Mutating a minibinder against a Bacteroidota acyltransferase

The target is an acyltransferase from Bacteroidota.

Target sequence: MKGEGTIQFGNNVQIGVVSSPFFYSHYCYLEARSPKSVIKIGNNVSINNNFSASALSTIEIQDHVLIGYNCSIIDNDGHSIDPNNRNDNSKPASVLIEKNVFIGSNVTLLKGVTIGENSVIGNGSVVTKNIPKNSVFAGNPAKFIREIECSN

Starting binder: MIKISKQKNGKSRALILQKTEYGIVVYAMETFDSLEEAKEIARRIAKENGIEDDLEIIEAEGDTLTLELN

In silico complex, binder last:
Amino acid sequence: MKGEGTIQFGNNVQIGVVSSPFFYSHYCYLEARSPKSVIKIGNNVSINNNFSASALSTIEIQDHVLIGYNCSIIDNDGHSIDPNNRNDNSKPASVLIEKNVFIGSNVTLLKGVTIGENSVIGNGSVVTKNIPKNSVFAGNPAKFIREIECSN
Amino acid sequence: MIKISKQKNGKSRALILQKTEYGIVVYAMETFDSLEEAKEIARRIAKENGIEDDLEIIEAEGDTLTLELN
Repeated sequence: MKGEGTIQFGNNVQIGVVSSPFFYSHYCYLEARSPKSVIKIGNNVSINNNFSASALSTIEIQDHVLIGYNCSIIDNDGHSIDPNNRNDNSKPASVLIEKNVFIGSNVTLLKGVTIGENSVIGNGSVVTKNIPKNSVFAGNPAKFIREIECSN
Repeated sequence: MIKISKQKNGKSRALILQKTEYGIVVYAMETFDSLEEAKEIARRIAKENGIEDDLEIIEAEGDTLTLELN
């Protein structure tokens, strides 16, 4: 087996939505390709169907994160984007989803992205840059929509 | 054949998975009311996907579940 990393699940993690369509025909794929690779899923995280995460470094999903249908997280580009070195592996960059983030459906997170606490990513987004906390971002590439007003 | 293993003490979490070259396919991770419920779901997943011999169920009892892929 060529995957040598670690996958950690916190307490009360749910992956797959049995009552939703496609539960029995769609699945989640978690890949930790190197000995230093880690996928860490915190407590009380819910992930809908057809999620994928591929780590060469660290992909961390903190507590109380919600992830919609058909999302993906990749901490690397696979091959180098340098045309003179296309056959080399790209450098990975960790992905962090902080506490209580709500990620909609059909969202892609690219390497090196941190999504700040409590933020919301709209359906169909491609996140290429860090997202500040308490914010709504959406689009491809994801852009600021508004701040989230938190109740006390 | 569905293979079942335990990893840590705790309550009623089960991970239904298939190992791959670089990771795992996760068909479900849920808190189940019983092991029989988890087995019924796994049997249905296996039938729908034609993989009766490759599914594993890991019943986790504790705060965390860690899978080392080596």

Every structure and binding outcome here is a computed prediction, with no experimental measurement behind it.

1. What do Y27R, M29L and E30R do to the starting binder? All sit on its third strand: Y27 rests on the target's own Y27, M29 on target F9, V13 and I15, and E30 grazes target V13, G16 and V18. Prediction: computed binding holds steady, so the start remains the baseline. L29 keeps methionine's partners, suggesting that either hydrophobic side chain fits. R27 adds a hydrogen bond to the target's H26 backbone, while R30 only brushes the surface.

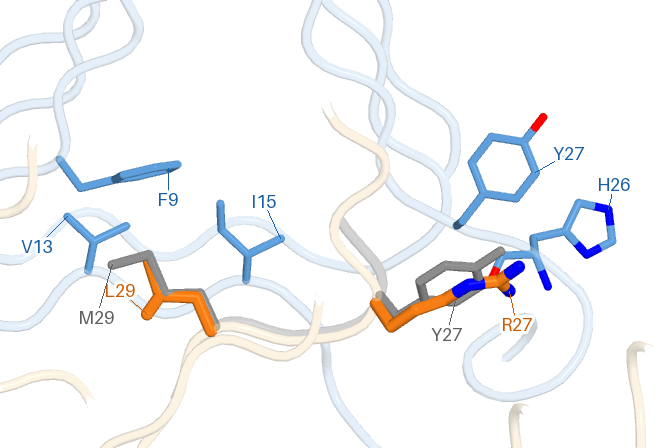
M29L and Y27R beside target F9, V13, I15, H26 and Y27, with old side chains gray, new ones orange and target residues blue. These views use one predicted model apiece and draw its polar contacts as dashes; only those that persist from model to model count as bonds in the text.

2. How does the binder respond to V26E, A28R and I45A? Strand residue V26 lies against target I15, C28 and L30, its neighbor A28 meets target F23, and I45, in the binder's helix, covers target F23 and Y24. Prediction: the modelled interaction gets weaker, and no reliable pose emerges. Placing charges against hydrophobic residues may be costly, as may shortening I45.

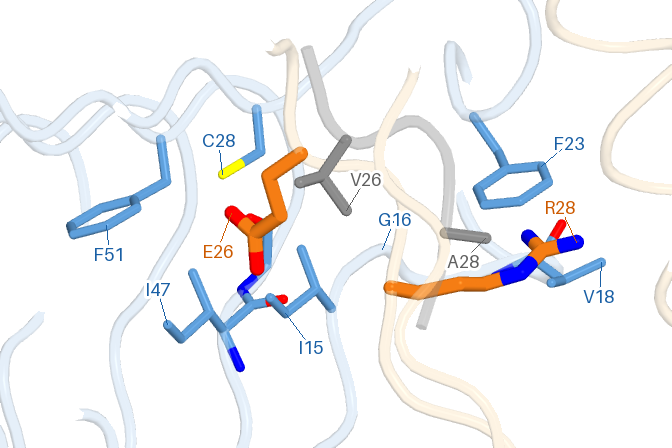
V26E and A28R laid onto the baseline's pose, near target I15, F23 and C28.

3. What about E21D, E48A and E68D? Loop residue E21 forms a salt bridge with target K2 and a backbone hydrogen bond with G3. Helix residue E48 leans on target Y24, and E68, on the fifth strand, skims target G5 and T6. Prediction: affinity is expected to stay about level. The shorter D21 loses both bonds, which therefore look dispensable. A48 still reaches target Y24, and D68 remains peripheral.

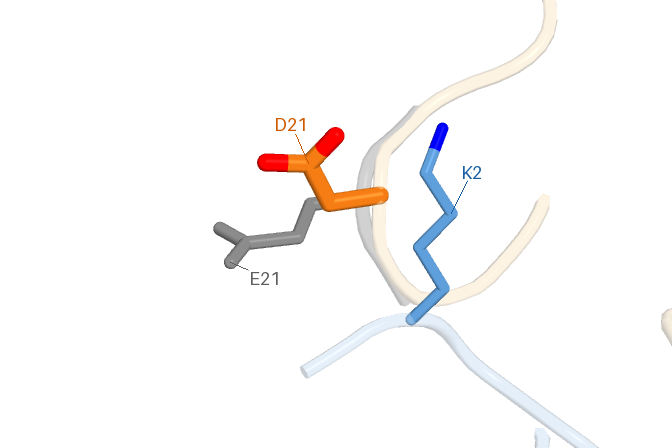
E21D next to target K2.

4. Where do R13H, M29L and I51V lead? R13, on the binder's second strand, hydrogen bonds to the target's G10 backbone, M29 covers target F9, V13 and I15, and loop residue I51 has no lasting contact. Prediction: the design roughly matches the baseline in silico. H13 settles against target N12 and bonds to the V13 backbone, perhaps trading one polar anchor for another. L29 again stands in for methionine.

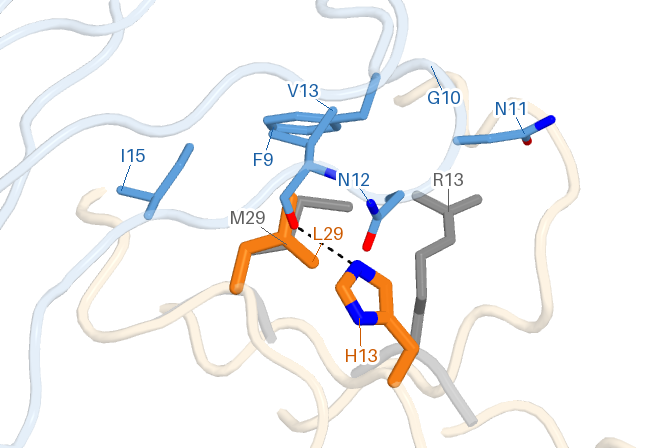
M29L and R13H with target F9, G10, N11, N12, V13 and I15.

5. What happens with I24T, V26T and E48Q? On the binder's third strand, I24 touches target I7 and L30, and V26 touches target I15, C28 and L30. E48 lies against target Y24. Prediction: computed binding goes down, and the model cannot place the binder with confidence. Threonine generally suits strands, so the likelier problem is putting hydroxyl groups into a hydrophobic patch.

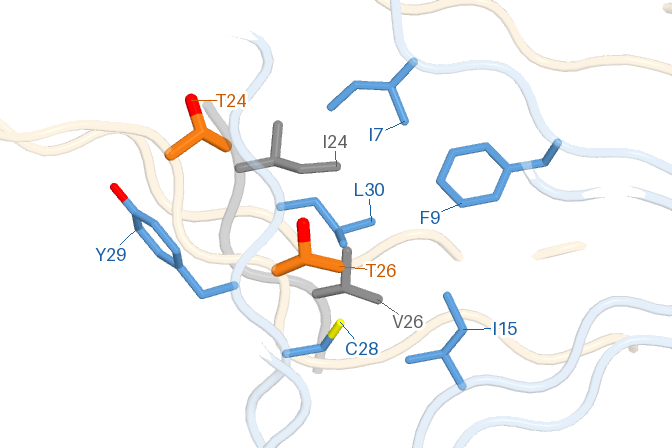
V26T and I24T among target I7, F9, I15, C28, Y29 and L30.

6. How do Y22Q, R44A and E48K play out? Loop residue Y22 contacts target K2, E31 and R33 and bonds backbone to backbone with A32, while R44 and E48 both rest on target Y24. Prediction: the binder is about as likely to bind as before, by the model. Q22 keeps all but the K2 contact. A44 lets go of target Y24 and K48 hardly reaches it, so these helix side chains seem to contribute little.

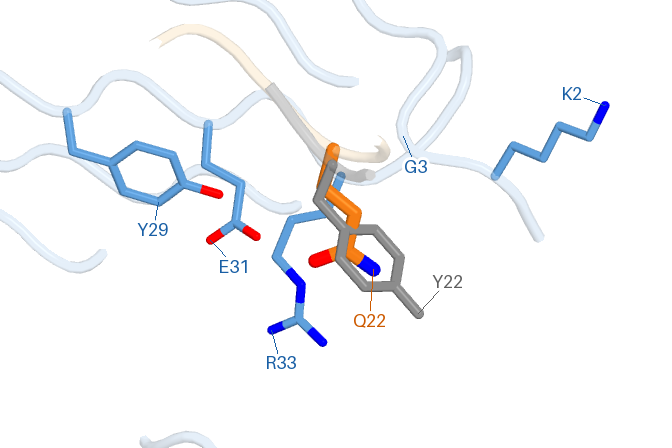
Y22Q near target K2, E31 and R33.

7. What is the effect of V25K, D63Y and L69I? Strand residue V25 sits on target Y27 and Y29, and loop residue D63 makes a backbone hydrogen bond with target N11. Near the binder's end, L69 bonds to the target's G5 backbone and touches I7 and A32. Prediction: the modelled interaction barely changes. K25 retains both tyrosines, probably through its long carbon chain. Y63 loses the backbone bond and I69 shifts to target G3, suggesting some give in these loops.

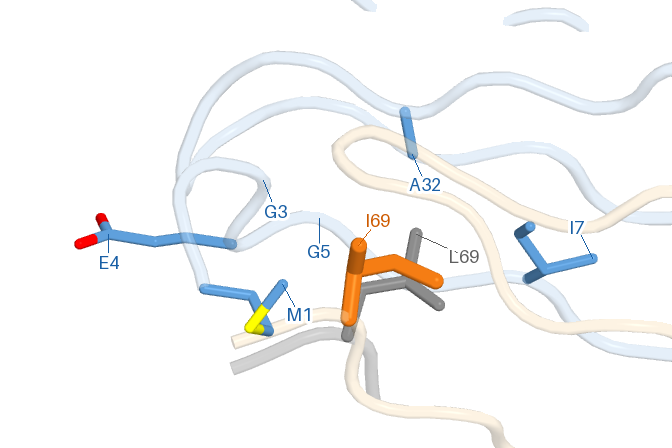
L69I with target G3, G5, I7 and A32.

8. What comes of V26W, N49Y and L69V? V26 nestles among target I15, C28 and L30, helix residue N49 grazes target Y24, and L69 meets target G5, I7 and A32. Prediction: the combination is expected to reduce affinity, and its pose is uncertain. Tryptophan may be too large for valine's space. Every design that replaces V26 has lost its pose, though always with other mutations present.

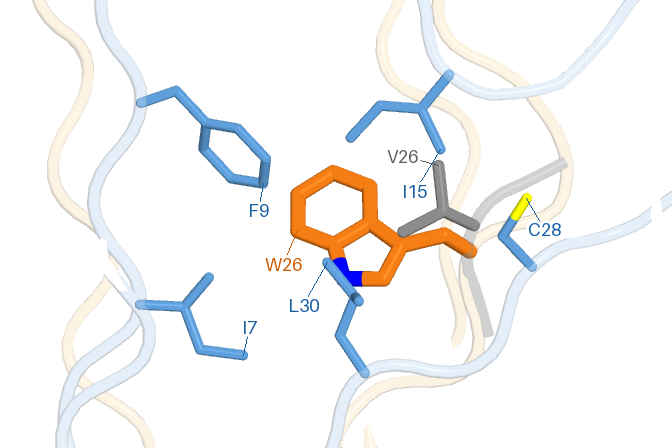
V26W beside target I7, F9, I15, C28 and L30.

9. How does the design fare with E21A, I45K and L65I? E21 pairs with target K2 and G3, and I45 covers target F23 and Y24. L65, on the fifth strand, both packs against target F9 and bonds to its backbone. Prediction: computed binding stays much the same. I65 preserves both interactions, as suits a similar hydrophobic residue. K45 leaves target Y24 but stays on F23 and hydrogen bonds to its backbone. Losing the E21 salt bridge again seems harmless.

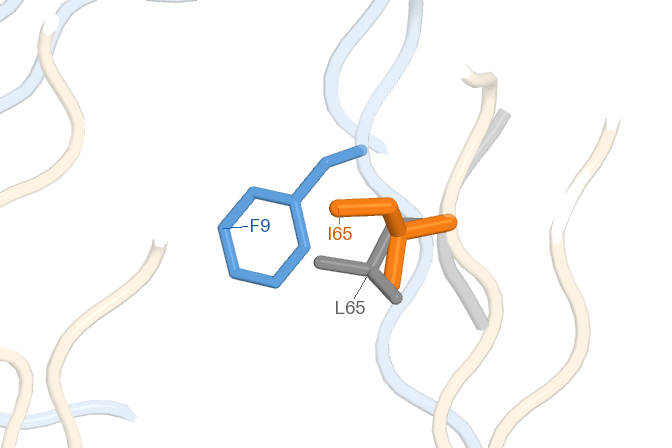
L65I against target F9.

10. What follows from G23A, E30R and E68K? These strand residues make only glancing contact: G23 with target L30 and E31, E30 with target V13, G16 and V18, and E68 with target G5 and T6. Prediction: the modelled interaction gets much stronger, and this becomes the baseline. A23 packs against target Y29 and E31, R30 hydrogen bonds to the target's G16 backbone, and binder T31 now bonds with target Q14. K68 stays marginal. Alanine may steady the strand while arginine fastens its far end. E30R brought no gain in design 1, however, so it cannot take sole credit.

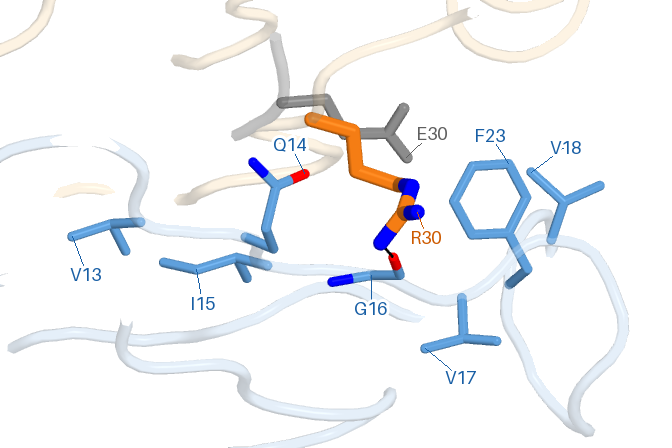
E30R near target V13, Q14, I15, G16, V17 and V18.

11. On this baseline, what do R30K, F32Y and E48Q change? R30 bonds to the target's G16 backbone, nearby F32 touches target V18, and E48 meets target Y24. Prediction: computed binding goes down sharply. K30 misses the G16 bond, Y32 and Q48 lose steady contact, and binder T31 gives up a hydrogen bond to target Q14. Positive charge alone may be insufficient at position 30, where arginine offers more reach and more hydrogen bond donors.

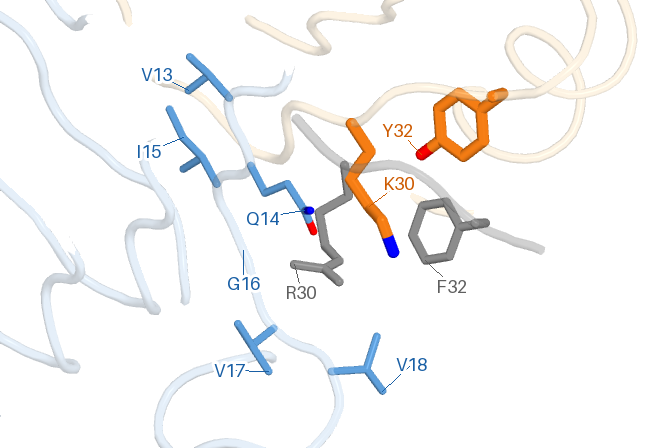
R30K and F32Y with target Q14, G16 and V18.

12. What if the mutations are E21L, F32Y and L69F? E21 now has no stable partner, F32 lies on target V18, and L69 engages target G5, I7 and A32. Prediction: the design performs about like the baseline in silico. L21 stays unengaged, and F69 rests on target G5 and I7 without the backbone bond. Y32 again loses target V18, which suggests F32Y was not the main trouble in design 11.

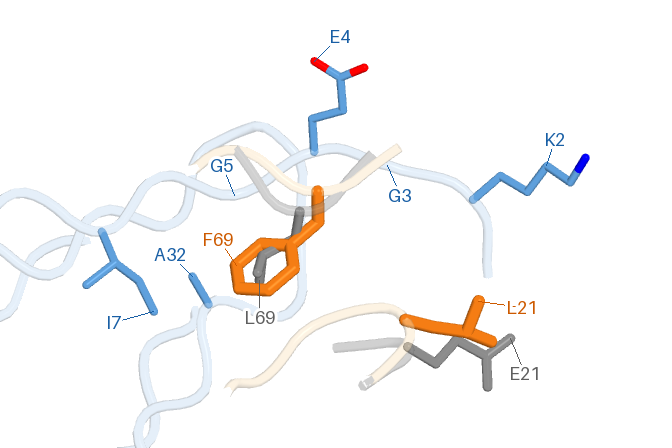
L69F and E21L near target K2, G5, I7 and A32.

13. How do R30A, E48M and K68F compare? R30 holds the target's G16 backbone, E48 touches target Y24, and K68 skims target G5 and T6. Prediction: the binder is less likely to bind, by the model. M48 keeps target Y24 and F68 drifts out of contact. A30 has no side chain donor for the G16 bond, again pointing to arginine. The contacts don't explain why this setback is smaller than design 11's.

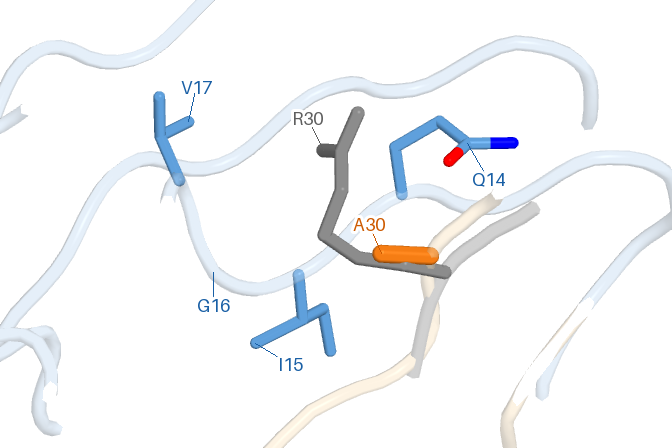
R30A beside target Q14, I15, G16 and V17.

14. What do E21Q, D63Y and L67F bring? E21 is unengaged, and D63 now touches target N11 and bonds to the N12 backbone. Strand residue L67 makes a backbone hydrogen bond with target I7. Prediction: this set is expected to enhance affinity and is carried forward as the baseline. F67 keeps its backbone bond and reaches target F9, while Q21 remains free and Y63 only grazes target G10 and N11. Aromatic packing on F9 is a plausible reason, though no design tests L67F alone.

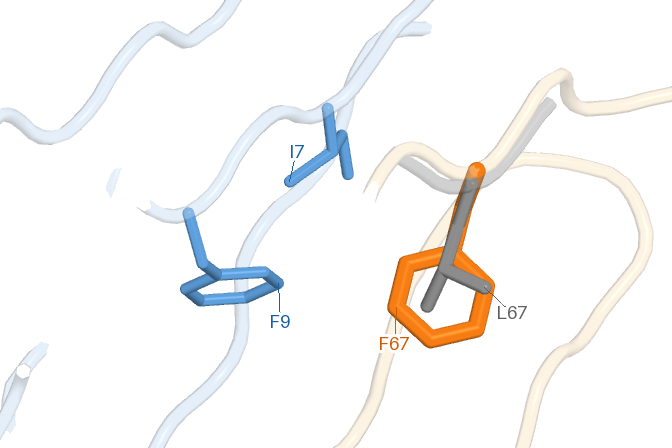
L67F with target I7 and F9.

15. Where do A28Y, Y63A and L65N leave things? A28 meets target F23, Y63 brushes target G10 and N11, and L65 lies against target F9, bonding to its backbone. Prediction: the design underperforms badly in silico. N65 keeps the backbone bond but loses the packing, A63 falls out of contact, and Y28 still touches target F23. Binder R13 and R30 also lose their bonds to the target's backbone. A polar residue may suit target F9 poorly, and the bulky Y28 could be displacing the binder.

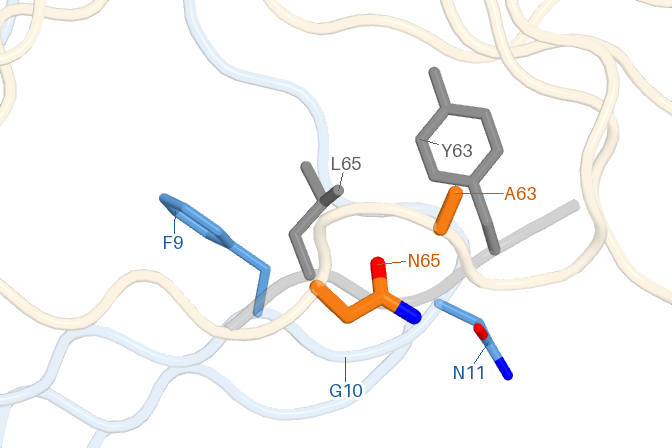
L65N and Y63A near target F9, G10 and N11.

16. What results from R13Q, Y27M and E48T? R13 now rests on target N12 and bonds to the V13 backbone, binder Y27 lies on target Y27, and E48 just reaches target Y24. Prediction: the modelled interaction gets far weaker. M27 and T48 keep their predecessors' partners, but Q13 loses the N12 contact and the hydrogen bond. Histidine made both in design 4, so those interactions may matter more than arginine itself.

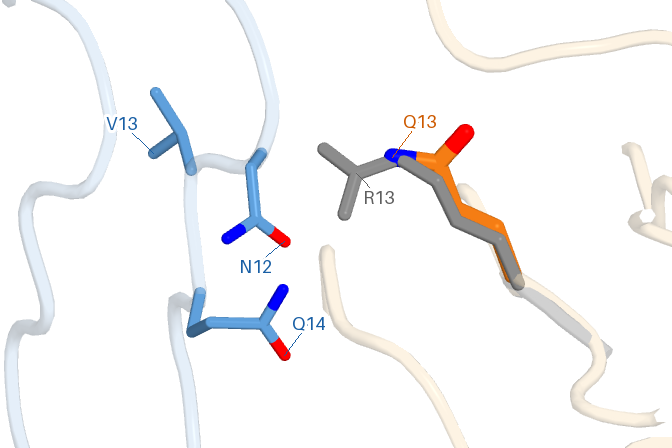
R13Q with target N12, V13 and Q14.

17. What do I24Y, V25Y and T66W do? I24 touches target I7 and bonds to the L30 backbone, V25 sits on target Y27 and Y29, and strand residue T66 meets target Q8. Prediction: computed binding goes down steeply, leaving no dependable pose. So many large rings may keep the binder's strands from pairing with the target's, though the blame cannot be divided among them.

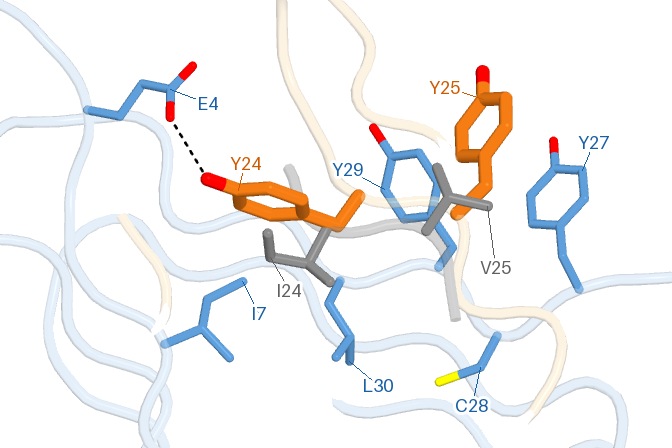
I24Y and V25Y among target I7, Y27, C28, Y29 and L30.

The best design overall, by the model, is design 14. It combines G23A, E30R and E68K with E21Q, D63Y and L67F, has a confidently modelled interface, and is predicted to bind far better than the start.

Final binder: MIKISKQKNGKSRALILQKTQYAIVVYAMRTFDSLEEAKEIARRIAKENGIEDDLEIIEAEGYTLTFKLN

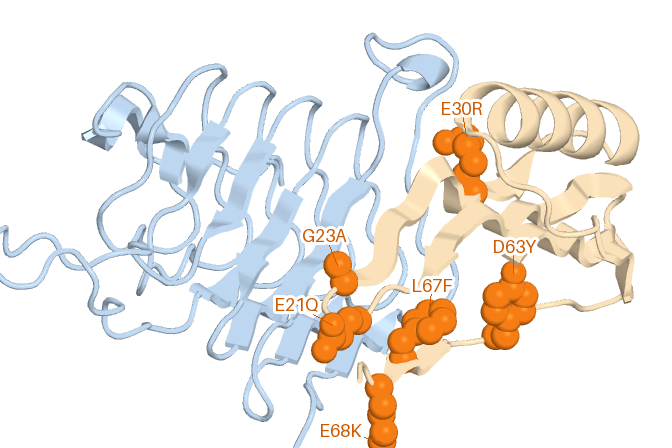
The whole final complex, with the target pale blue, the binder pale orange and side chains that differ from the start as orange spheres.

So what does this target want? The predictions favor a binder whose third and fifth strands pair with the target's backbone and cover its hydrophobic residues. That means compact hydrophobic side chains at binder positions 24 and 26, methionine or leucine at 29, leucine or isoleucine at 65, and probably phenylalanine at 67, the last three all meeting target F9. The best models also have alanine at 23 and 28, with the binder's helix resting on target F23 and Y24.

Among polar contacts, the predictions favor arginine at binder position 30, bonding to the target's G16 backbone, and arginine or possibly histidine at 13, bonding to the V13 backbone. Binder positions 21, 22, 44 and 69 look more forgiving. The changes to avoid are polar or bulky residues at 24 and 26, large ones at 28, asparagine at 65, glutamine at 13 and the loss of R30, bearing in mind that each was tested alongside other mutations.